Reshaping a nanobody against a Brachyspira DUF5678 protein

The surface covered by this nanobody consists of a helix, a short loop just beyond it and a long loop near the end of the target chain. The target is a DUF5678 domain-containing protein from Brachyspira, possibly just one domain of it. Every structure and every shift in binding described here was computed, not measured.

Target: MFEVENKFYEEHIKEFREKYLGKHIVIKGNELKGIYNSDEEAINESIKTMELGTFAVKIVSSNDEDTNWRFYSRVNF

Starting nanobody: QVQLQESGGGLVQAGGSLRLSCAVSGSTDNILIVGWYRQAPGKQREFVASITSSGTTNYRDSVKGRFTISRDNAKNTVYLQMNSLKPEDTAVYYCNAITRGPYRGGILAQYWGQGTQVTVSS

Structure prediction before any mutation:
Amino acid sequence: MFEVENKFYEEHIKEFREKYLGKHIVIKGNELKGIYNSDEEAINESIKTMELGTFAVKIVSSNDEDTNWRFYSRVNF
Amino acid sequence: QVQLQESGGGLVQAGGSLRLSCAVSGSTDNILIVGWYRQAPGKQREFVASITSSGTTNYRDSVKGRFTISRDNAKNTVYLQMNSLKPEDTAVYYCNAITRGPYRGGILAQYWGQGTQVTVSS
Repeated sequence: MFEVENKFYEEHIKEFREKYLGKHIVIKGNELKGIYNSDEEAINESIKTMELGTFAVKIVSSNDEDTNWRFYSRVNF
Repeated sequence: QVQLQESGGGLVQAGGSLRLSCAVSGSTDNILIVGWYRQAPGKQREFVASITSSGTTNYRDSVKGRFTISRDNAKNTVYLQMNSLKPEDTAVYYCNAITRGPYRGGILAQYWGQGTQVTVSS
């Protein structure tokens, strides 16, 4: 689940930590889609152009064991 | 769990106005964003407008200046005021809520209403 986005982040992790430490970044496929100051902002801007469940939000931190990934799931009733 | 009930759709002439309502009930404390989407026949569902729990709004470019999203927290209702309606606004309009899930690592959940038809005649 989001394996491509995870690999993309790891390939660029030094750059992301240098430029975007503490930011909430949006990744879809092999692309950095945006850089934001909160999960709400990241999600709210991304849903303008991308379908729910197709992008990942990551908080860039100095620690890889952080709970900083966000992923959508669909719940229908 | 969250339940959404849309209302306010109908038939209107071009240039007219409608106000859609989305009544939100259930476990509302974790709602991050409420939004409106629309789907015309034969087309993919598209984003229209959203409002965050902090009150920040966003709009699809083609509706900016014509549509306004707002929230009445006392009634747990989100509104879409649609002015200067055009035939291309004809669609089923859906309310959507994005919630923070209980799981560590931030899996979000989303909920959809049943939709309300808006038809704009020339």

Residues are numbered sequentially along each chain, not by an antibody scheme. Each mutant was made from the best design so far, called the baseline, and compared with it. Changes are always in the binder.

The first mutant, S53R+N58D, altered CDR2 where it met the helix. S53 hydrogen-bonded to the target's E40, while N58 bonded to the target's N44 backbone and E45 and lay against K48. This variant was predicted to bind less strongly than the baseline. It could not be placed reliably on the target, though an aspartate beside acidic E45 is a plausible liability.

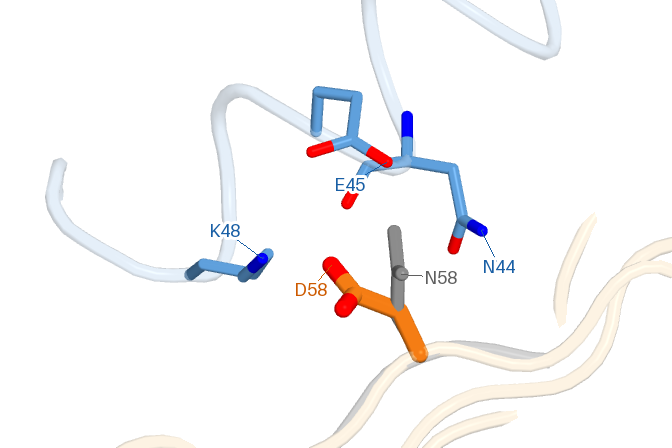
N58D laid onto the earlier design's pose near target N44, E45 and K48, with the old side chain gray, the new one orange and target residues blue. Throughout, dashed lines are the polar contacts of just the one model drawn; the description keeps to bonds found in a majority of the models.

S50R+R104H replaced a CDR2 serine that hydrogen-bonded to the target's N44 and a CDR3 arginine that grazed its T67. With these changes, the model suggested, the binder may well bind less avidly. Its position was uncertain, but arginine may be too long for the space that serine filled.

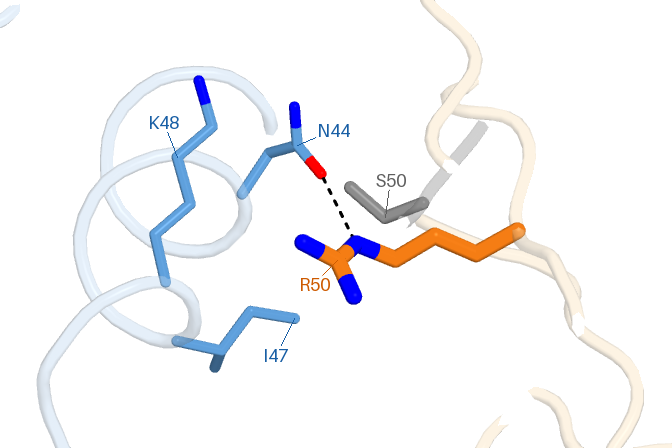
S50R with target N44, I47 and K48.

N58R+G105D+Y111K changed N58 again, plus two CDR3 residues: G105 brushed the target's T67, W69 and R70, and Y111 rested on its F77. According to the prediction, the binder became far worse at holding the target. No dependable structure emerged. Arginine may have been unable to reproduce asparagine's short hydrogen bonds, though any of the changes could be responsible.

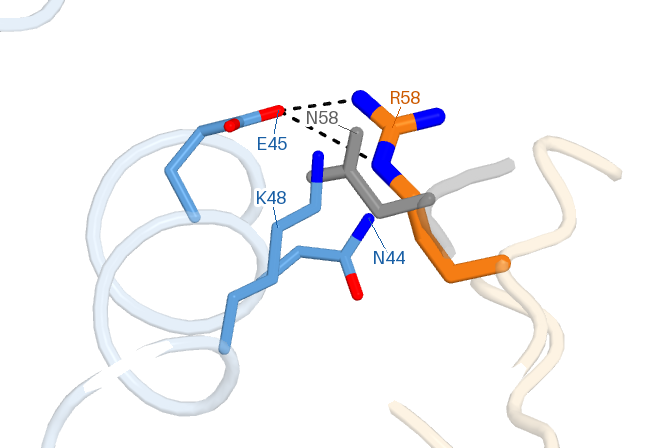
N58R with target N44, E45 and K48.

R104S+L108D+Y111R revisited R104 and Y111 and added L108, which lay against the target's I43 and Y72 and paired its backbone with F71 and S73. Predicted affinity fell below the baseline. The binding mode was again unresolved, but putting charges against nonpolar target surfaces would probably be costly.

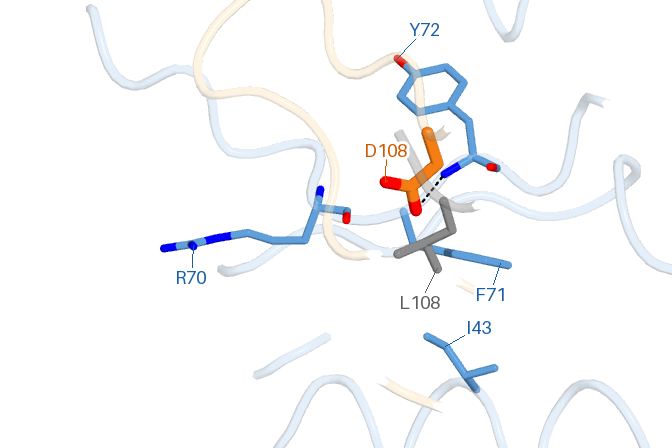
L108D with target I43, R70, F71 and Y72.

G105K+Q110A replaced the lightly engaged G105 and a CDR3 glutamine that leaned on the target's L52. The modelled interaction benefited, and this mutant became the baseline. K105 settled against the target's T67, while A110 only skimmed L52 and N76. Lysine's long hydrocarbon stem may have supplied contact that glycine could not, although neither change was tested alone.

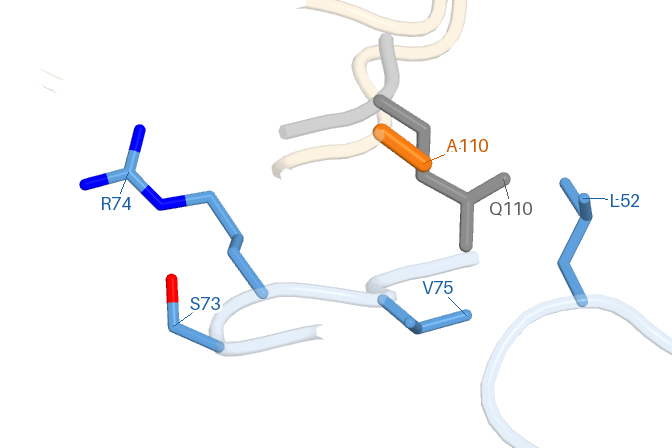
Q110A with target L52, S73, R74 and V75.

Next came L108I+A109N. L108 now touched the target's I43, R70 and Y72 and kept its backbone bonds, while A109 had no lasting contact. This variant was computed to bind less strongly than the baseline. The binder shifted, I108 lost R70 and the backbone pairing, and N109 just reached the target's N76. The lost pairing is a likely cause.

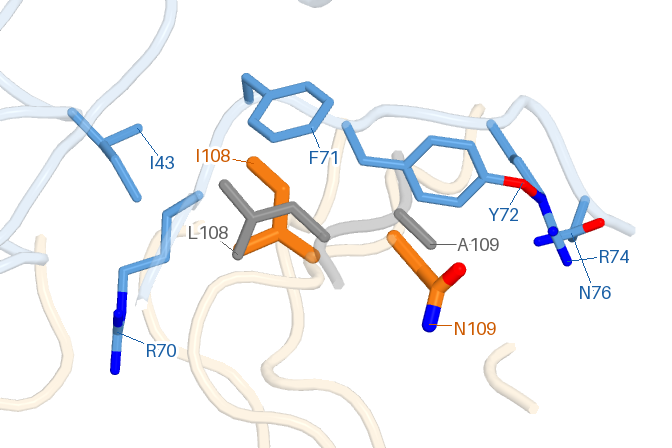
L108I and A109N with target I43, R70, F71, Y72, R74 and N76.

I33V+I107V+L108I combined the same leucine change with the shortening of two isoleucines: I33 in CDR1, against the target's I43 and N44, and I107 in CDR3, against its S73. The binder was expected to bind about as before, so the baseline stayed. V33 kept only I43, V107 made glancing contacts, and I108 lay on F71 without the backbone bonds. A new contact between binder I98 and target I43 may have offset these losses.

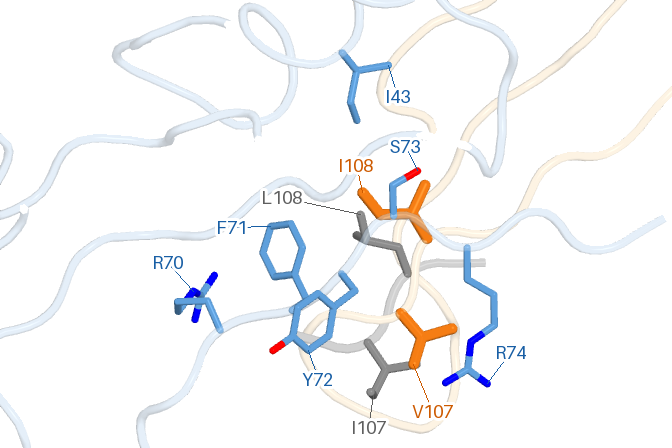
L108I and I107V with target I43, R70, F71, Y72, S73 and R74.

G106A+L108I+Y111E changed both G106, whose backbone bonded to the target's F71, and L108, its partner in that pairing. Y111 by now had no steady contact. The prediction made this binder much worse at holding the target. Positions 106 and 108 both lost their backbone bonds, binder N58 lost its bond to target E45, and E111 found no partner. Glycine may allow a backbone shape that alanine resists.

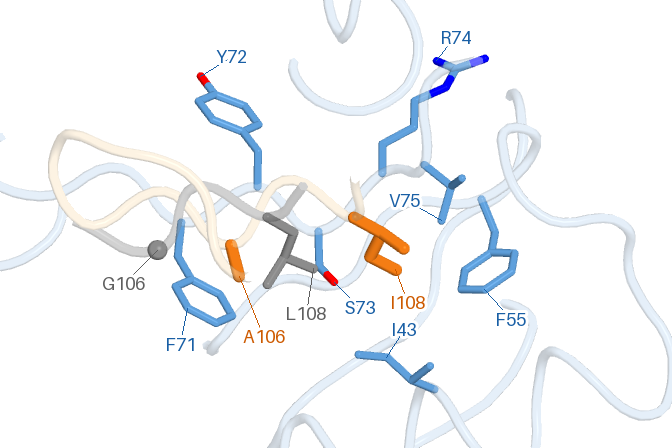
L108I and G106A with target I43, F55, F71, Y72, S73, R74 and V75.

I98M+G106S altered that glycine again, together with a CDR3 isoleucine resting on the target's L52. Computed affinity dropped far below the baseline. The complex could not be modelled with confidence. The result fits a need for glycine at 106, though methionine may have contributed.

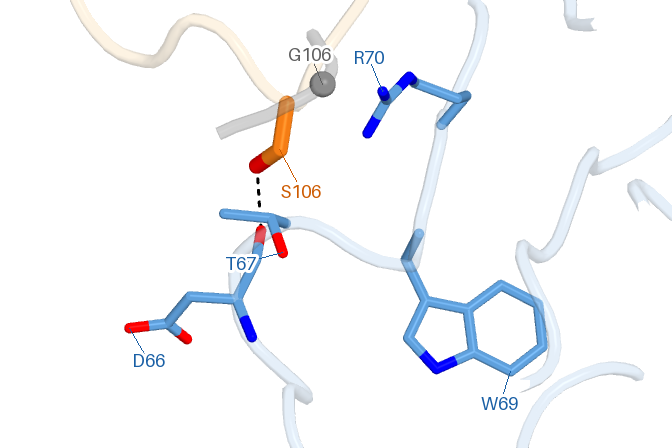
G106S with target D66, T67, W69 and R70.

T57R+Y111N involved two peripheral residues: T57 in CDR2 grazed the target's N44, and Y111 held nothing consistently. The predicted interaction suffered. R57 still only grazed N44 and N111 brushed the target's N76, but binder L108 lost touch with target I43 and R70. The effect may therefore have been indirect.

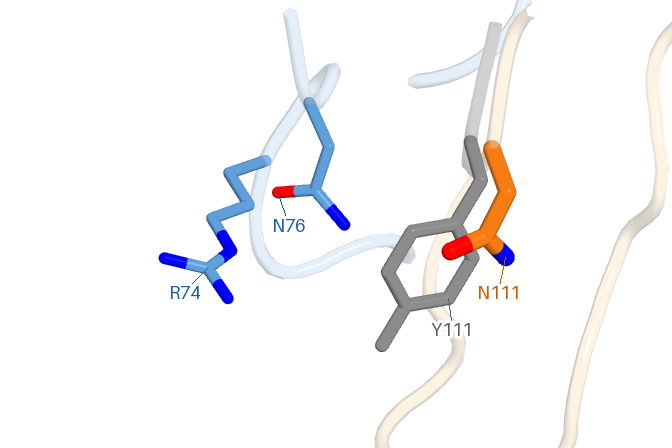
Y111N with target R74 and N76.

G101D+L108I joined a change at a CDR3 glycine without steady contacts to another at L108, with its side-chain contacts and backbone pairing. This variant was predicted to bind more strongly, and it became the baseline. I108 touched the target's R70 and Y72 and this time kept the bonds to F71 and S73, while binder I98 picked up target I43. D101 had no regular partner, but it may have favored a loop shape that accommodates isoleucine. The effect of L108I seems to depend on the changes around it.

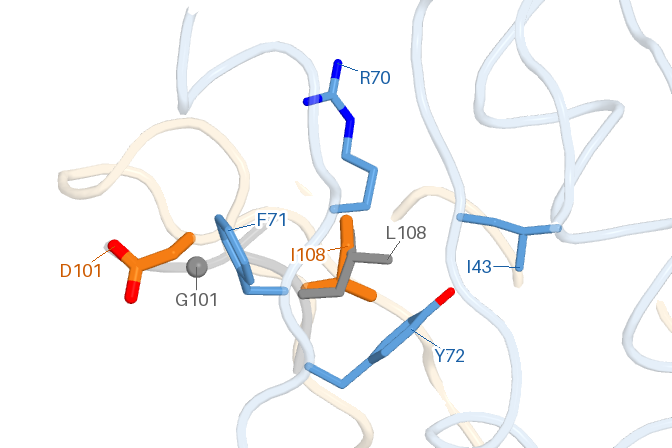
L108I and G101D with target I43, R70, F71 and Y72.

N58M+G106K replaced the asparagine bonded to the target's N44 and E45 and the glycine bonded to its F71. In the model, the binder may well bind far less avidly. No trustworthy placement was found. Methionine cannot make asparagine's hydrogen bonds and lysine lacks glycine's backbone freedom, so both halves of the interface may have been disturbed.

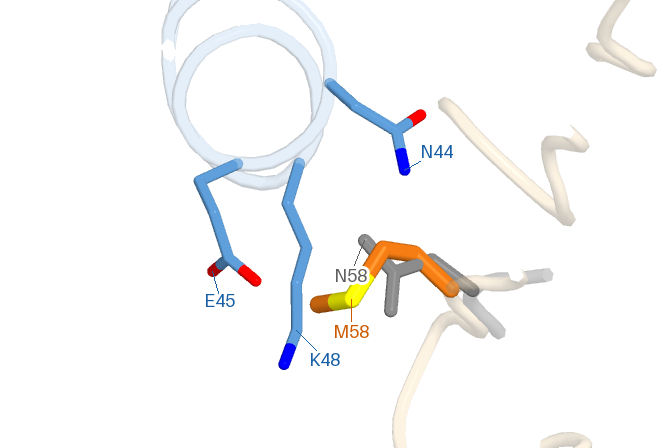
N58M with target N44, E45 and K48.

In D29S+I107V+A109N, D29 in CDR1 had no persistent contact, I107 lay on the target's F71, and A109 skimmed its S73 and V75. According to the prediction, the binder became better at holding the target, and it took over as the baseline. S29 stayed clear, V107 lightly touched F71 and S73, and N109 lightly touched S73. These contacts do not explain the gain. Removing a negative charge might help near an acidic helix, but that change was not isolated.

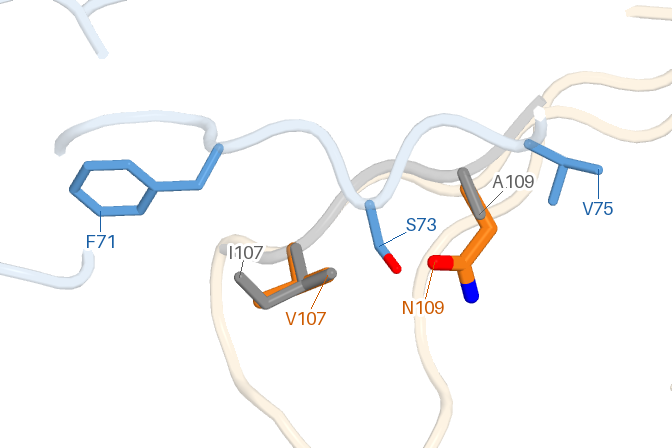
I107V and A109N with target F71, S73 and V75.

I31V+I33V shortened two CDR1 isoleucines, of which only I33 had steady contacts, with the target's I43 and N44. Predicted affinity fell sharply. V31 remained unengaged and V33 let go of N44, while binder R100 slipped off target D39 and I108 off R70. Since I33V had appeared in a neutral mutant, the damage may reflect I31V or the pair together, perhaps by unsettling CDR3.

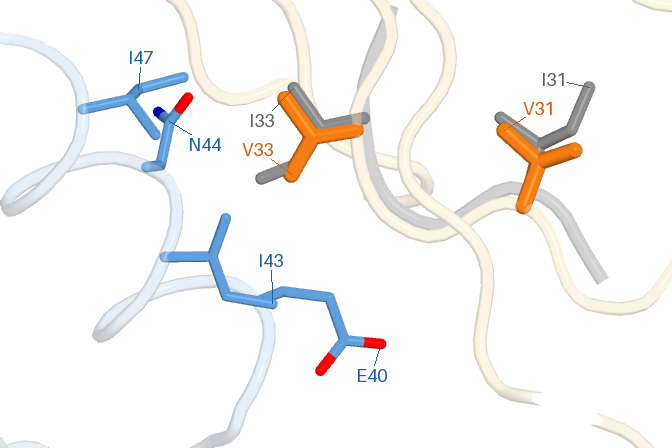
I33V and I31V with target E40, I43, N44 and I47.

T52S+K105P changed a CDR2 threonine lying against the target's N44 and the lysine on its T67. The computed interaction suffered. S52 only brushed E40 and N44, while P105 kept the T67 contact. Threonine's methyl group may have been missed, or proline may have strained the loop.

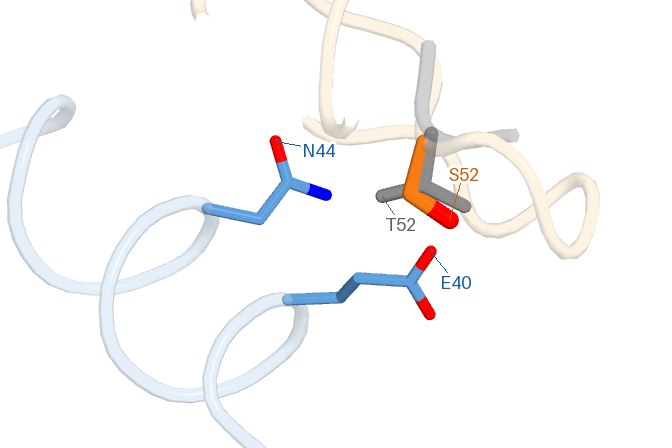
T52S with target E40 and N44.

T52S+R100V paired the same threonine change with replacement of R100 in CDR3, which formed a salt bridge with the target's D39 despite sitting near its like-charged R70. This variant was predicted to bind much less strongly than the baseline. Binder S52 and S54 gained hydrogen bonds to target E40, but V100 made no lasting contact. The steeper drop than with T52S+K105P suggests that the salt bridge outweighed both the new bonds and any relief from repulsion.

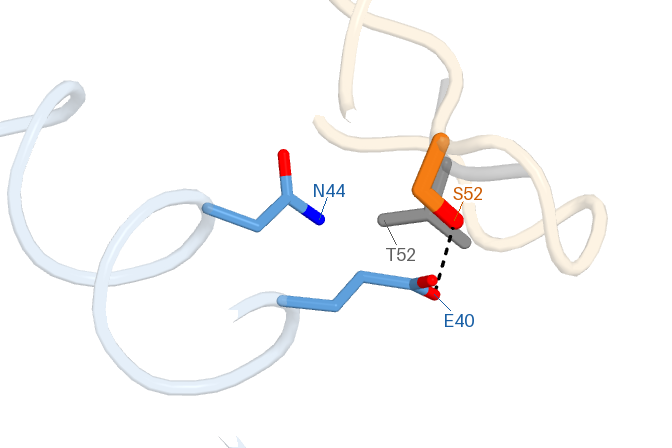
T52S with target E40 and N44.

N58T+N109T+A110L changed N58, bonded to the target's N44 and E45, along with N109, which skimmed S73, and A110, which skimmed L52, S73 and V75. With these changes, the binder was expected to bind far less avidly. T58 kept an N44 bond and the K48 contact but lost E45, T109 touched the loop only lightly, and binder R100 lost its close fit against target D39. L110 nestled against the target's L52, Y72 and V75, yet this added contact apparently could not repay the losses at the helix.

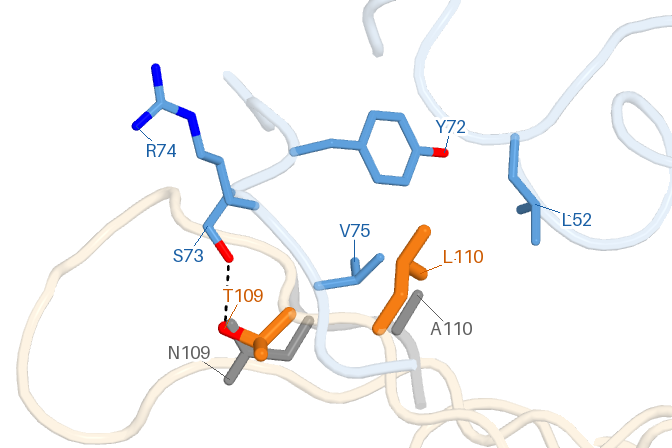
A110L and N109T with target L52, Y72, S73, R74 and V75.

The best design overall carried D29S+G101D+G105K+I107V+L108I+A109N+Q110A. It was predicted to bind far better than the starting nanobody, with a confidently modelled interface.

Final nanobody: QVQLQESGGGLVQAGGSLRLSCAVSGSTSNILIVGWYRQAPGKQREFVASITSSGTTNYRDSVKGRFTISRDNAKNTVYLQMNSLKPEDTAVYYCNAITRDPYRKGVINAYWGQGTQVTVSS

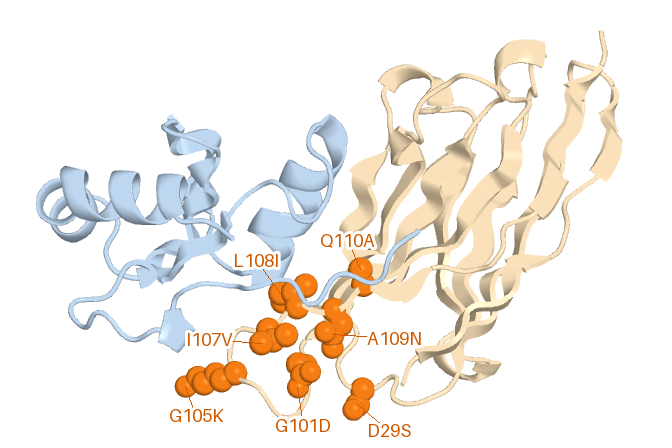
The whole final complex, with the target pale blue, the binder pale orange and side chains that differ from the start as orange spheres.

The predictions favor a binder that meets the target's helix with compact polar side chains: S50 and T52 at target N44, and N58 bridging N44 and E45. Binder R100 supplies a positive charge for target D39. Hydrophobic I33, F47 and I98 cover target I43, I47 and L52, while framework W112 rests on target F77.

Along the long loop, the predictions favor backbone pairing with target F71 and S73, using glycine at binder position 106 and leucine or, in a suitable context, isoleucine at 108, with K105 against target T67. They argue against replacing N58 or G106, giving up the R100 salt bridge, or putting a long arginine at 50 or an acid at 108. Because the changes always came in groups, these preferences remain inferences, best supported at 58 and 106, where every replacement tried appeared in a mutant with weaker predicted binding.